# Minibinder substitutions against a Burkholderia Mor transcription activator family protein

Target sequence (possibly a single domain): MELLEVQHLLPRSIRTIMALIGPEATEKLIETMAGVAMIVPKGKNKFGRARFEAIAECIGHEAAGKLSKYLGGSVIEVATCHAALVELRRRKLRDEFNELSREYSTRQALNMLARMHGMSARHVRLIVNLPNDEPDADTQLSLL

Starting minibinder, 78 residues: NLKFLEAFLRFLRKILAPFLAFDGDDDAAAAAASGDDDDDDDEDSPFGRPLYEIVLFMAKLFKIYVRLKRAYRRLRRQ

Structure prediction before any mutation:
Amino acid sequence: MELLEVQHLLPRSIRTIMALIGPEATEKLIETMAGVAMIVPKGKNKFGRARFEAIAECIGHEAAGKLSKYLGGSVIEVATCHAALVELRRRKLRDEFNELSREYSTRQALNMLARMHGMSARHVRLIVNLPNDEPDADTQLSLL
Amino acid sequence: NLKFLEAFLRFLRKILAPFLAFDGDDDAAAAAASGDDDDDDDEDSPFGRPLYEIVLFMAKLFKIYVRLKRAYRRLRRQ
């Protein structure tokens, strides 16, 4: 999952977390914790250290340390990031369609993807005929 | 069976929610198990040890949940 490609679709809260811990750790956080609120551990006592080690299993020790340093003691809510995740899945589907189209007809490729993903061939066709959702110039500047 | 694994992961997440919302780093939380001793109950301060064991158990469950969730996501992508 390439979160940087869809960062214009991410909530600001997730973009803030991504700036702190990087896109890979943020992806791991979203995959496991979407829709969950948590208190960020500081690791000051035995309870906090146990919780810190658990979070570090999820996102890595370096990322957990950064989260603890800058947000320790705060409540964070991990957004579901529905719009961003949908676009990432659609981009993967378009890529798969392009790969299959090297060897198979358009009709064959659509039917193969429909079966593989449990979708109608019409729905696959609609998705693969649309371009990737890209930020416009004004949106790109605001993400800086 | 992906449906069973999905249901089990939802169950684990419900059990883990209190662990994720637990403010275990508060110095008062660790000391309050013993620092509330001047006028409240008559037991010594053994609550810190049983609570810590529960927190360790929940931390282990969370690590299992993370590994299972990643395995589930990998299977869904294949």
């Amino acid at each position: 999952m390439e979160l940087l490609e869809v960062q214009h679709l991410l909530p600001r809260s997730i973009r803030t977390i991504m700036a702190l811990i990087g896109p890979e750790a943020t992806e791991k956080l979203i995959e496991t914790m979407a829709g969950v609120a948590m208190i960020v551990p500081k690791g000051k006592n035995k309870f906090g250290r146990a919780r810190f080690e658990a979070i570090a299993e999820c996102i890595g020790h370096e990322a957990a340390g950064k989260l603890s340093k800058y947000l320790g003691g705060s409540v964070i809510e991990v957004a579901t990031c529905h719009a961003a995740l949908v676009e990432l899945r659609r981009r993967k589907l378009r890529d798969e369609f392009n790969e299959l189209s090297r060897e198979y007809s358009t009709r064959q490729a659509l039917n193969m993807l429909a079966r593989m993903h449990g979708m109608s061939a019409r729905h696959v066709r609609l998705i693969v005929n649309l371009p990737n959702d890209e930020p416009d110039a004004d949106t790109q500047l605001s993400l800086l | 069976n992906l449906k069973f694994l999905e249901a089990f992961l939802r169950f684990l997440r419900k059990i883990l929610a209190p662990f994720l919302a637990f403010d275990g780093d508060d110095d008062a939380a660790a000391a309050a198990a013993s620092g509330d001793d001047d006028d409240d109950d008559d037991e010594d301060s053994p609550f810190g040890r049983p609570l810590y064991e529960i927190v360790l158990f929940m931390a282990k469950l969370f690590k299992i949940y993370v590994r299972l969730k990643r395995a589930y996501r990998r299977l869904r992508r294949q």

All structures and outcomes here were computed, and every statement about binding rests on a prediction, not a measurement.

## 1. Position 59

The substitution A to M at position 59, in binder helix 3, was predicted to be damaging. Alanine had only grazed target A50 and A54, while methionine packed against both and against R51. Binder F19 lost its contacts with target R51 and A54, suggesting that the longer side chain displaced it. The starting design remained the parent sequence.

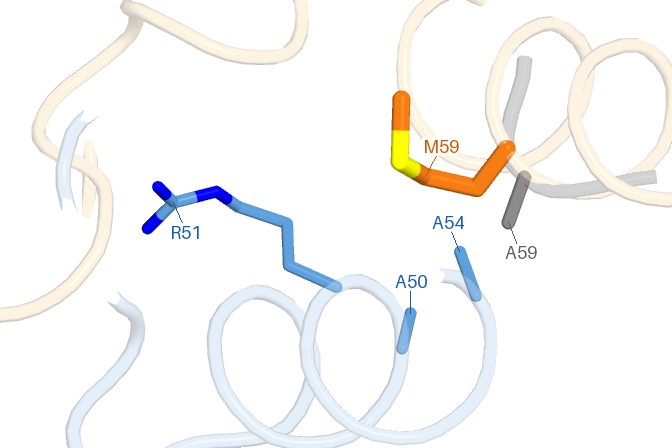
A to M at position 59 beside target A50, R51 and A54, with the old side chain gray, the new one orange and target residues blue. Here and below, any dashes link polar atoms that lie close in one sampled model; the text goes by what most predictions agree on, which may be fewer bonds.

## 2. Position 48

G to I at position 48, also in helix 3, was predicted to be tolerated. Both residues merely brushed target F47, so the added hydrophobic bulk apparently found little to cover. The substitution was not kept.

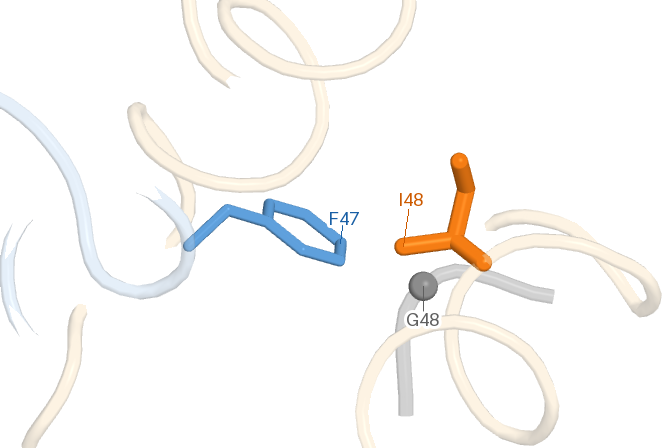
G to I at position 48, near target F47.

## 3. Position 19

With F to D at position 19, in helix 1, the candidate ranked far lower. Phenylalanine had lain against target R51 and A54 and hydrogen-bonded to R51 through its backbone. The aspartate variant could not be placed reliably, so a charge complementary to arginine seemed no replacement for the ring.

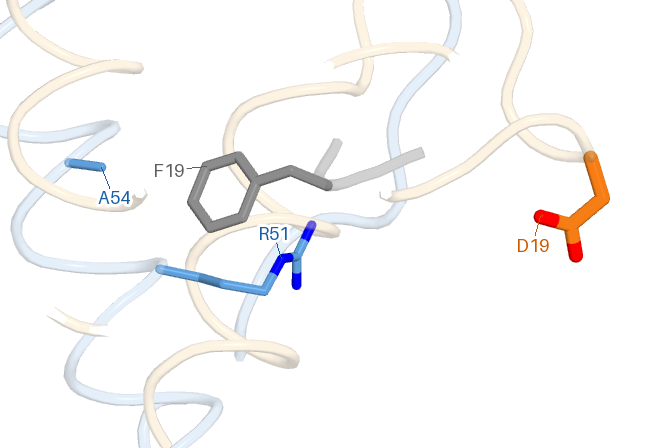
F to D at position 19, laid onto the earlier design's pose, with target R51 and A54.

## 4. Positions 24 and 52

Predicted affinity was lower for G to V at position 24 combined with Y to M at position 52. In the binder loop, G24 had made a backbone hydrogen bond to target N45, whereas valine held no stable contact. In helix 3, methionine preserved the tyrosine's packing on target K46 and F47. Valine may have distorted the loop, since binder F22 and D25 also lost contacts, but the two effects were not separated.

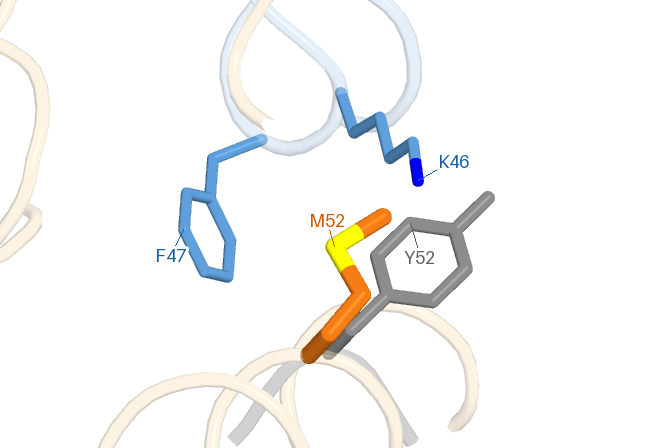
Y to M at position 52, with target K46 and F47.

## 5. Positions 22 and 63

A candidate carrying F to L at position 22 and K to R at position 63 was far inferior by the score. Binder F22, in the loop, had packed on target F47 and R51, with a backbone hydrogen bond to R51. Binder K63, in helix 3, had rested on target A54 and E57. No dependable binding geometry emerged, and either substitution could have been responsible.

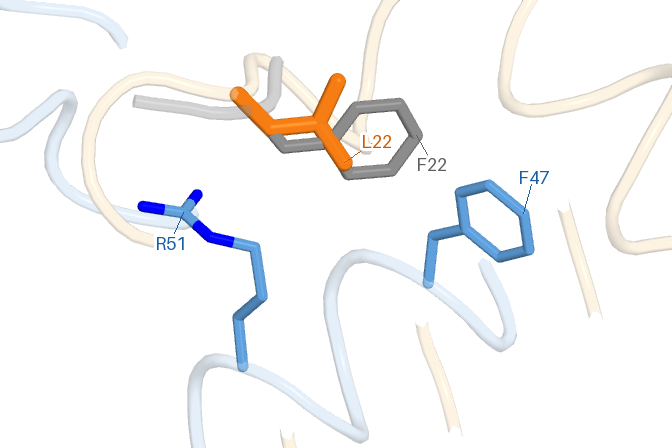
F to L at position 22, with target F47 and R51.

## 6. Positions 13 and 19

R to K at position 13 together with F to W at position 19 ranked about level with the parent sequence. Lysine retained the arginine's hydrogen bond to the target A34 backbone and its packing on V36, and also reached M33. Tryptophan stayed on target R51 but gave up A54 and the backbone hydrogen bond. A gain and a loss may have cancelled, and the pair was not kept.

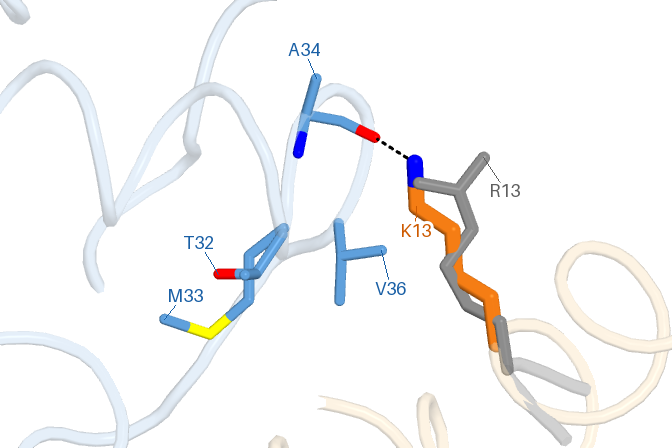
R to K at position 13, with target T32, M33, A34 and V36.

## 7. Positions 22 and 56

The pairing of F to M at position 22 with L to V at position 56 ranked lower. Methionine scarcely reached target R51 and lost the ring's packing on F47, while valine, in helix 3, gave up a marginal contact with target A50. The missing ring was the likelier cause, although neither substitution was tested alone.

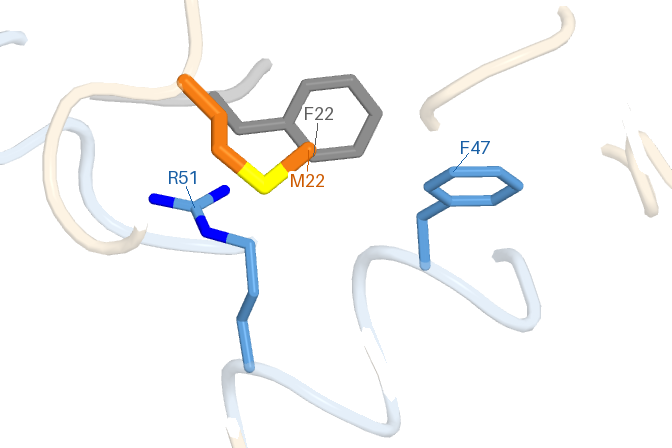
F to M at position 22, with target F47 and R51.

## 8. Position 19

F to I at position 19 was predicted to be severely damaging. The phenylalanine's contacts with target R51 and A54 gave way to an uncertain complex. Hydrophobicity alone therefore seemed insufficient, perhaps because a branched side chain cannot lie along arginine as a flat ring can.

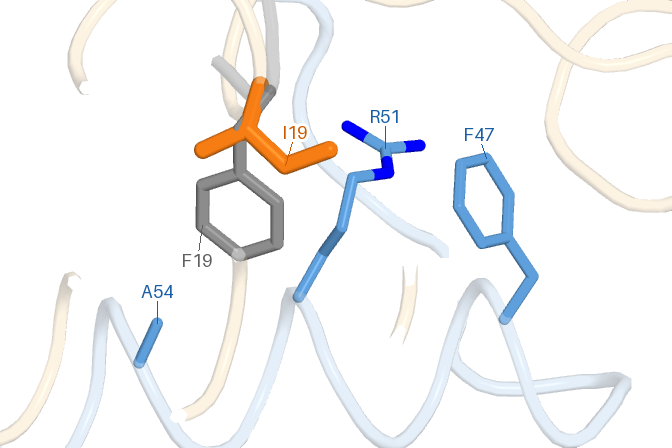
F to I at position 19, with target F47, R51 and A54.

## 9. Position 52

Predicted affinity was essentially unchanged by Y to G at position 52. The tyrosine's packing on target K46 and F47 shrank to a faint contact with F47, and binder F22 and L51 also came off F47. Binder L56, A59 and K63 gained contacts with target F47, A50 and E53, respectively, which may have compensated. The parent sequence kept its tyrosine.

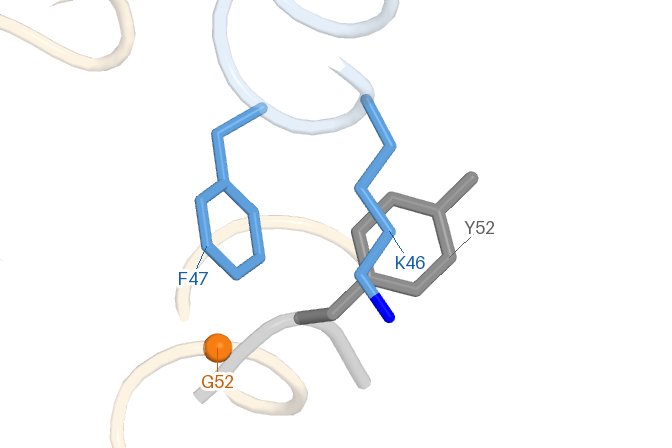
Y to G at position 52, with target K46 and F47.

## 10. Position 13

On its own, R to K at position 13, in helix 1, was predicted to be advantageous. Lysine again kept the contacts with target A34 and V36 and added packing on M33. Its slimmer chain may have suited this hydrophobic patch, outweighing the hydrogen bonds that binder D25 lost to target G43 and K44. The result also suggested that tryptophan had offset this gain in candidate 6. This candidate became the parent sequence.

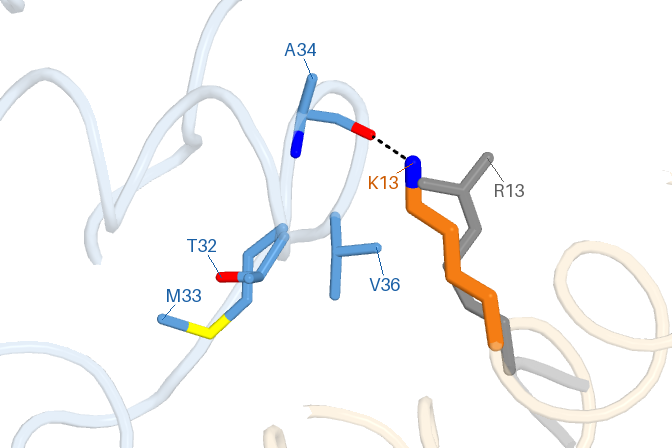
R to K at position 13, with target T32, M33, A34 and V36.

## 11. Positions 62 and 67

Combining F to M at position 62 with R to Q at position 67, both in helix 3, gave much lower predicted affinity. Binder F62 had covered target M33, A54 and C58, and binder R67 had formed a salt bridge with target E57. With ring and charge both removed, the model found no convincing arrangement, and their separate contributions remained unknown.

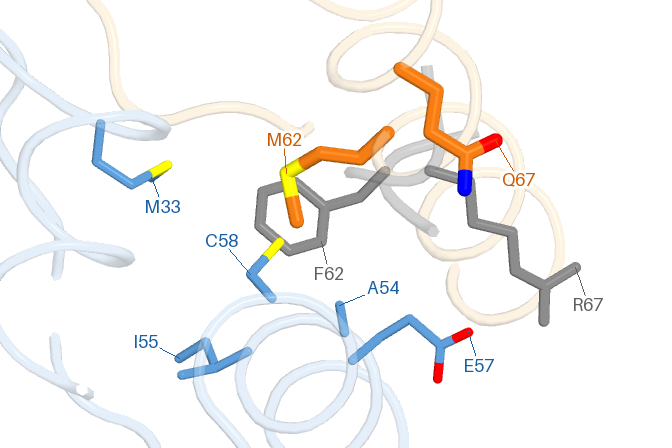
F to M at position 62 and R to Q at position 67, with target M33, A54, I55, E57 and C58.

## 12. Positions 25 and 69

The candidate with D to E at position 25 and K to N at position 69 was superior by the score. In the parent sequence, loop residue D25 had only packed on target K42. Glutamate hydrogen-bonded to the backbone of target K42, G43 and K44 and packed on K42, G43 and G48, plausibly because its extra methylene brought the carboxylate within better reach. In helix 3, asparagine exchanged the lysine's packing on target T32 for a hydrogen bond to the E31 backbone. Neither could be credited alone, and both joined K13 in the new parent sequence.

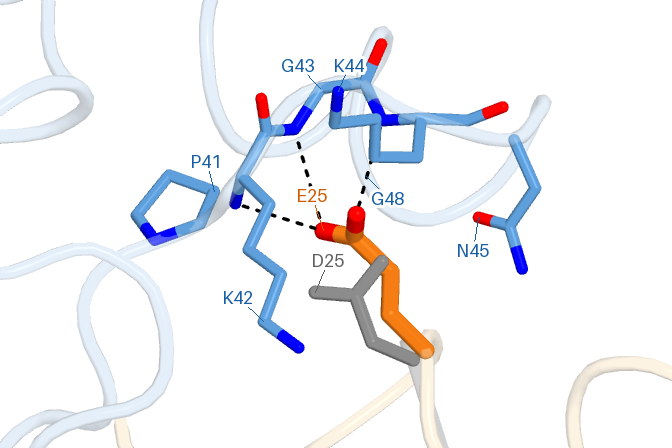
D to E at position 25, with target P41, K42, G43, K44, N45 and G48.

## 13. Position 19

F to S at position 19 ranked far below the parent sequence. Serine kept the backbone hydrogen bond to target R51 but lost the packing on R51 and A54, and binder F22, F62 and K63 each lost a packing contact. As with aspartate and isoleucine, the absence of an aromatic ring was the probable cause.

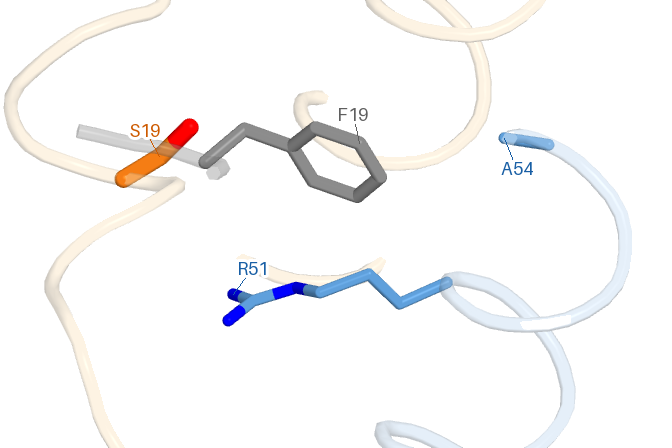
F to S at position 19, with target R51 and A54.

## 14. Position 22

Predicted affinity was much lower after F to E at position 22. Phenylalanine had packed on target F47 and hydrogen-bonded to R51 through its backbone, whereas the glutamate variant had no reliable placement. This single substitution pointed to a need for nonpolar packing here, and the paired leucine and methionine results were consistent with a preference for a ring.

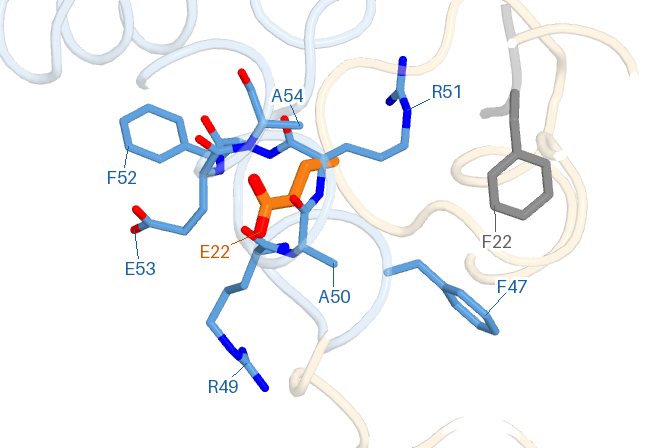
F to E at position 22, laid onto the earlier design's pose, with target F47 and R49 through A54.

## 15. Position 56

L to E at position 56 was predicted to be strongly damaging. Both side chains only skimmed target A50, and the sole contact lost was a hydrogen bond from binder R70 to the target E57 backbone. The contacts did not explain so large an effect.

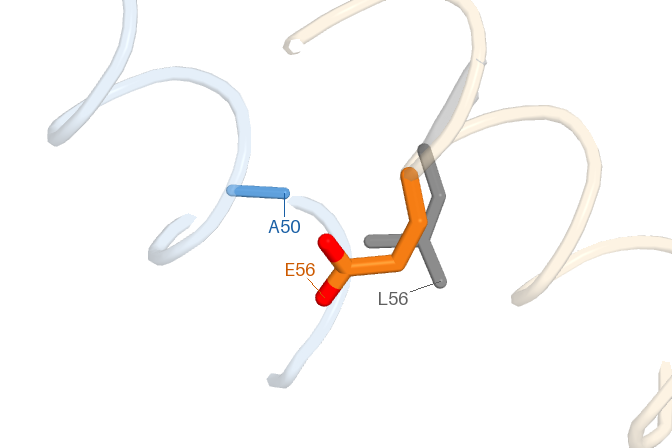
L to E at position 56, near target A50.

## 16. Position 42

D to M at position 42, in a binder loop, left the ranking about the same. Neither residue made lasting contact with the target, which probably explained the indifference. The substitution was not carried forward.

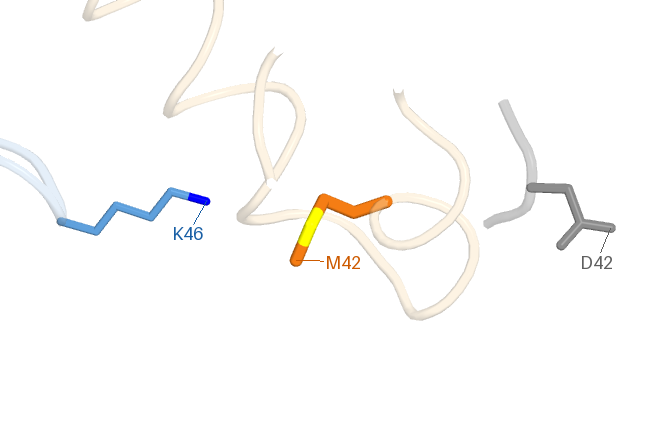
D to M at position 42, with the old binder laid onto the new pose and target K46 drawn.

## 17. Positions 22 and 42

Together, F to E at position 22 and D to M at position 42 were far inferior by the score. The ring that had packed on target F47 was gone, and the complex was again uncertain. Candidates 14 and 16 implicated the glutamate, since it had been damaging alone while the methionine had been tolerated.

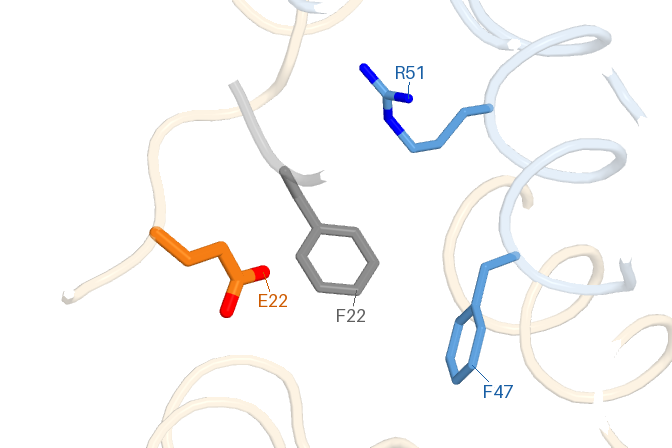
F to E at position 22, laid onto the earlier design's pose, with target F47 and R51.

## Final design and target preferences

Candidate 12, carrying K13, E25 and N69, was the best overall and ranked far higher than the starting design.

Final sequence: NLKFLEAFLRFLKKILAPFLAFDGEDDAAAAAASGDDDDDDDEDSPFGRPLYEIVLFMAKLFKIYVRLNRAYRRLRRQ

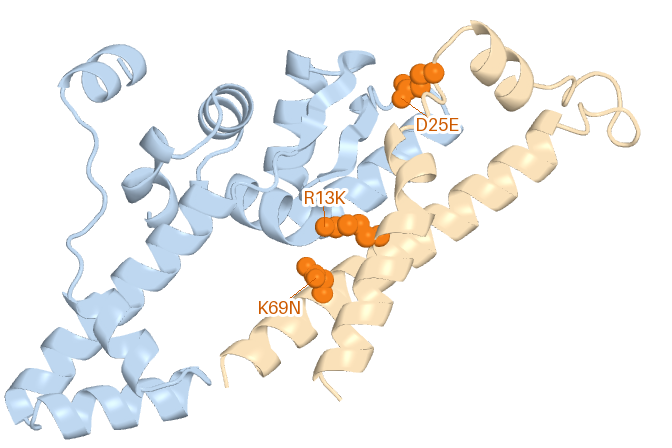
The whole final complex, with the target pale blue, the binder pale orange and side chains that differ from the start as orange spheres.

The predictions favored phenylalanine at binder position 19, against target R51 and A54, and at position 22, against target F47. Lysine was preferred to arginine at position 13, beside target M33 and V36. Glutamate at 25 and asparagine at 69, both hydrogen-bonding to target backbone, were favored as a pair.

Binder L20, which was never varied, packed on target M33, V36 and M38 and paired its backbone with I39. In helix 3, F62 covered a hydrophobic patch and R67 formed a salt bridge with target E57. Paired substitutions supported keeping these two, along with G24, but did not establish their individual importance.

The predictions disfavored non-aromatic residues at binder position 19, glutamate at 22 or 56, and the extra bulk of methionine at 59. Positions 42, 48 and 52 tolerated the single substitutions tried, with no predicted gain.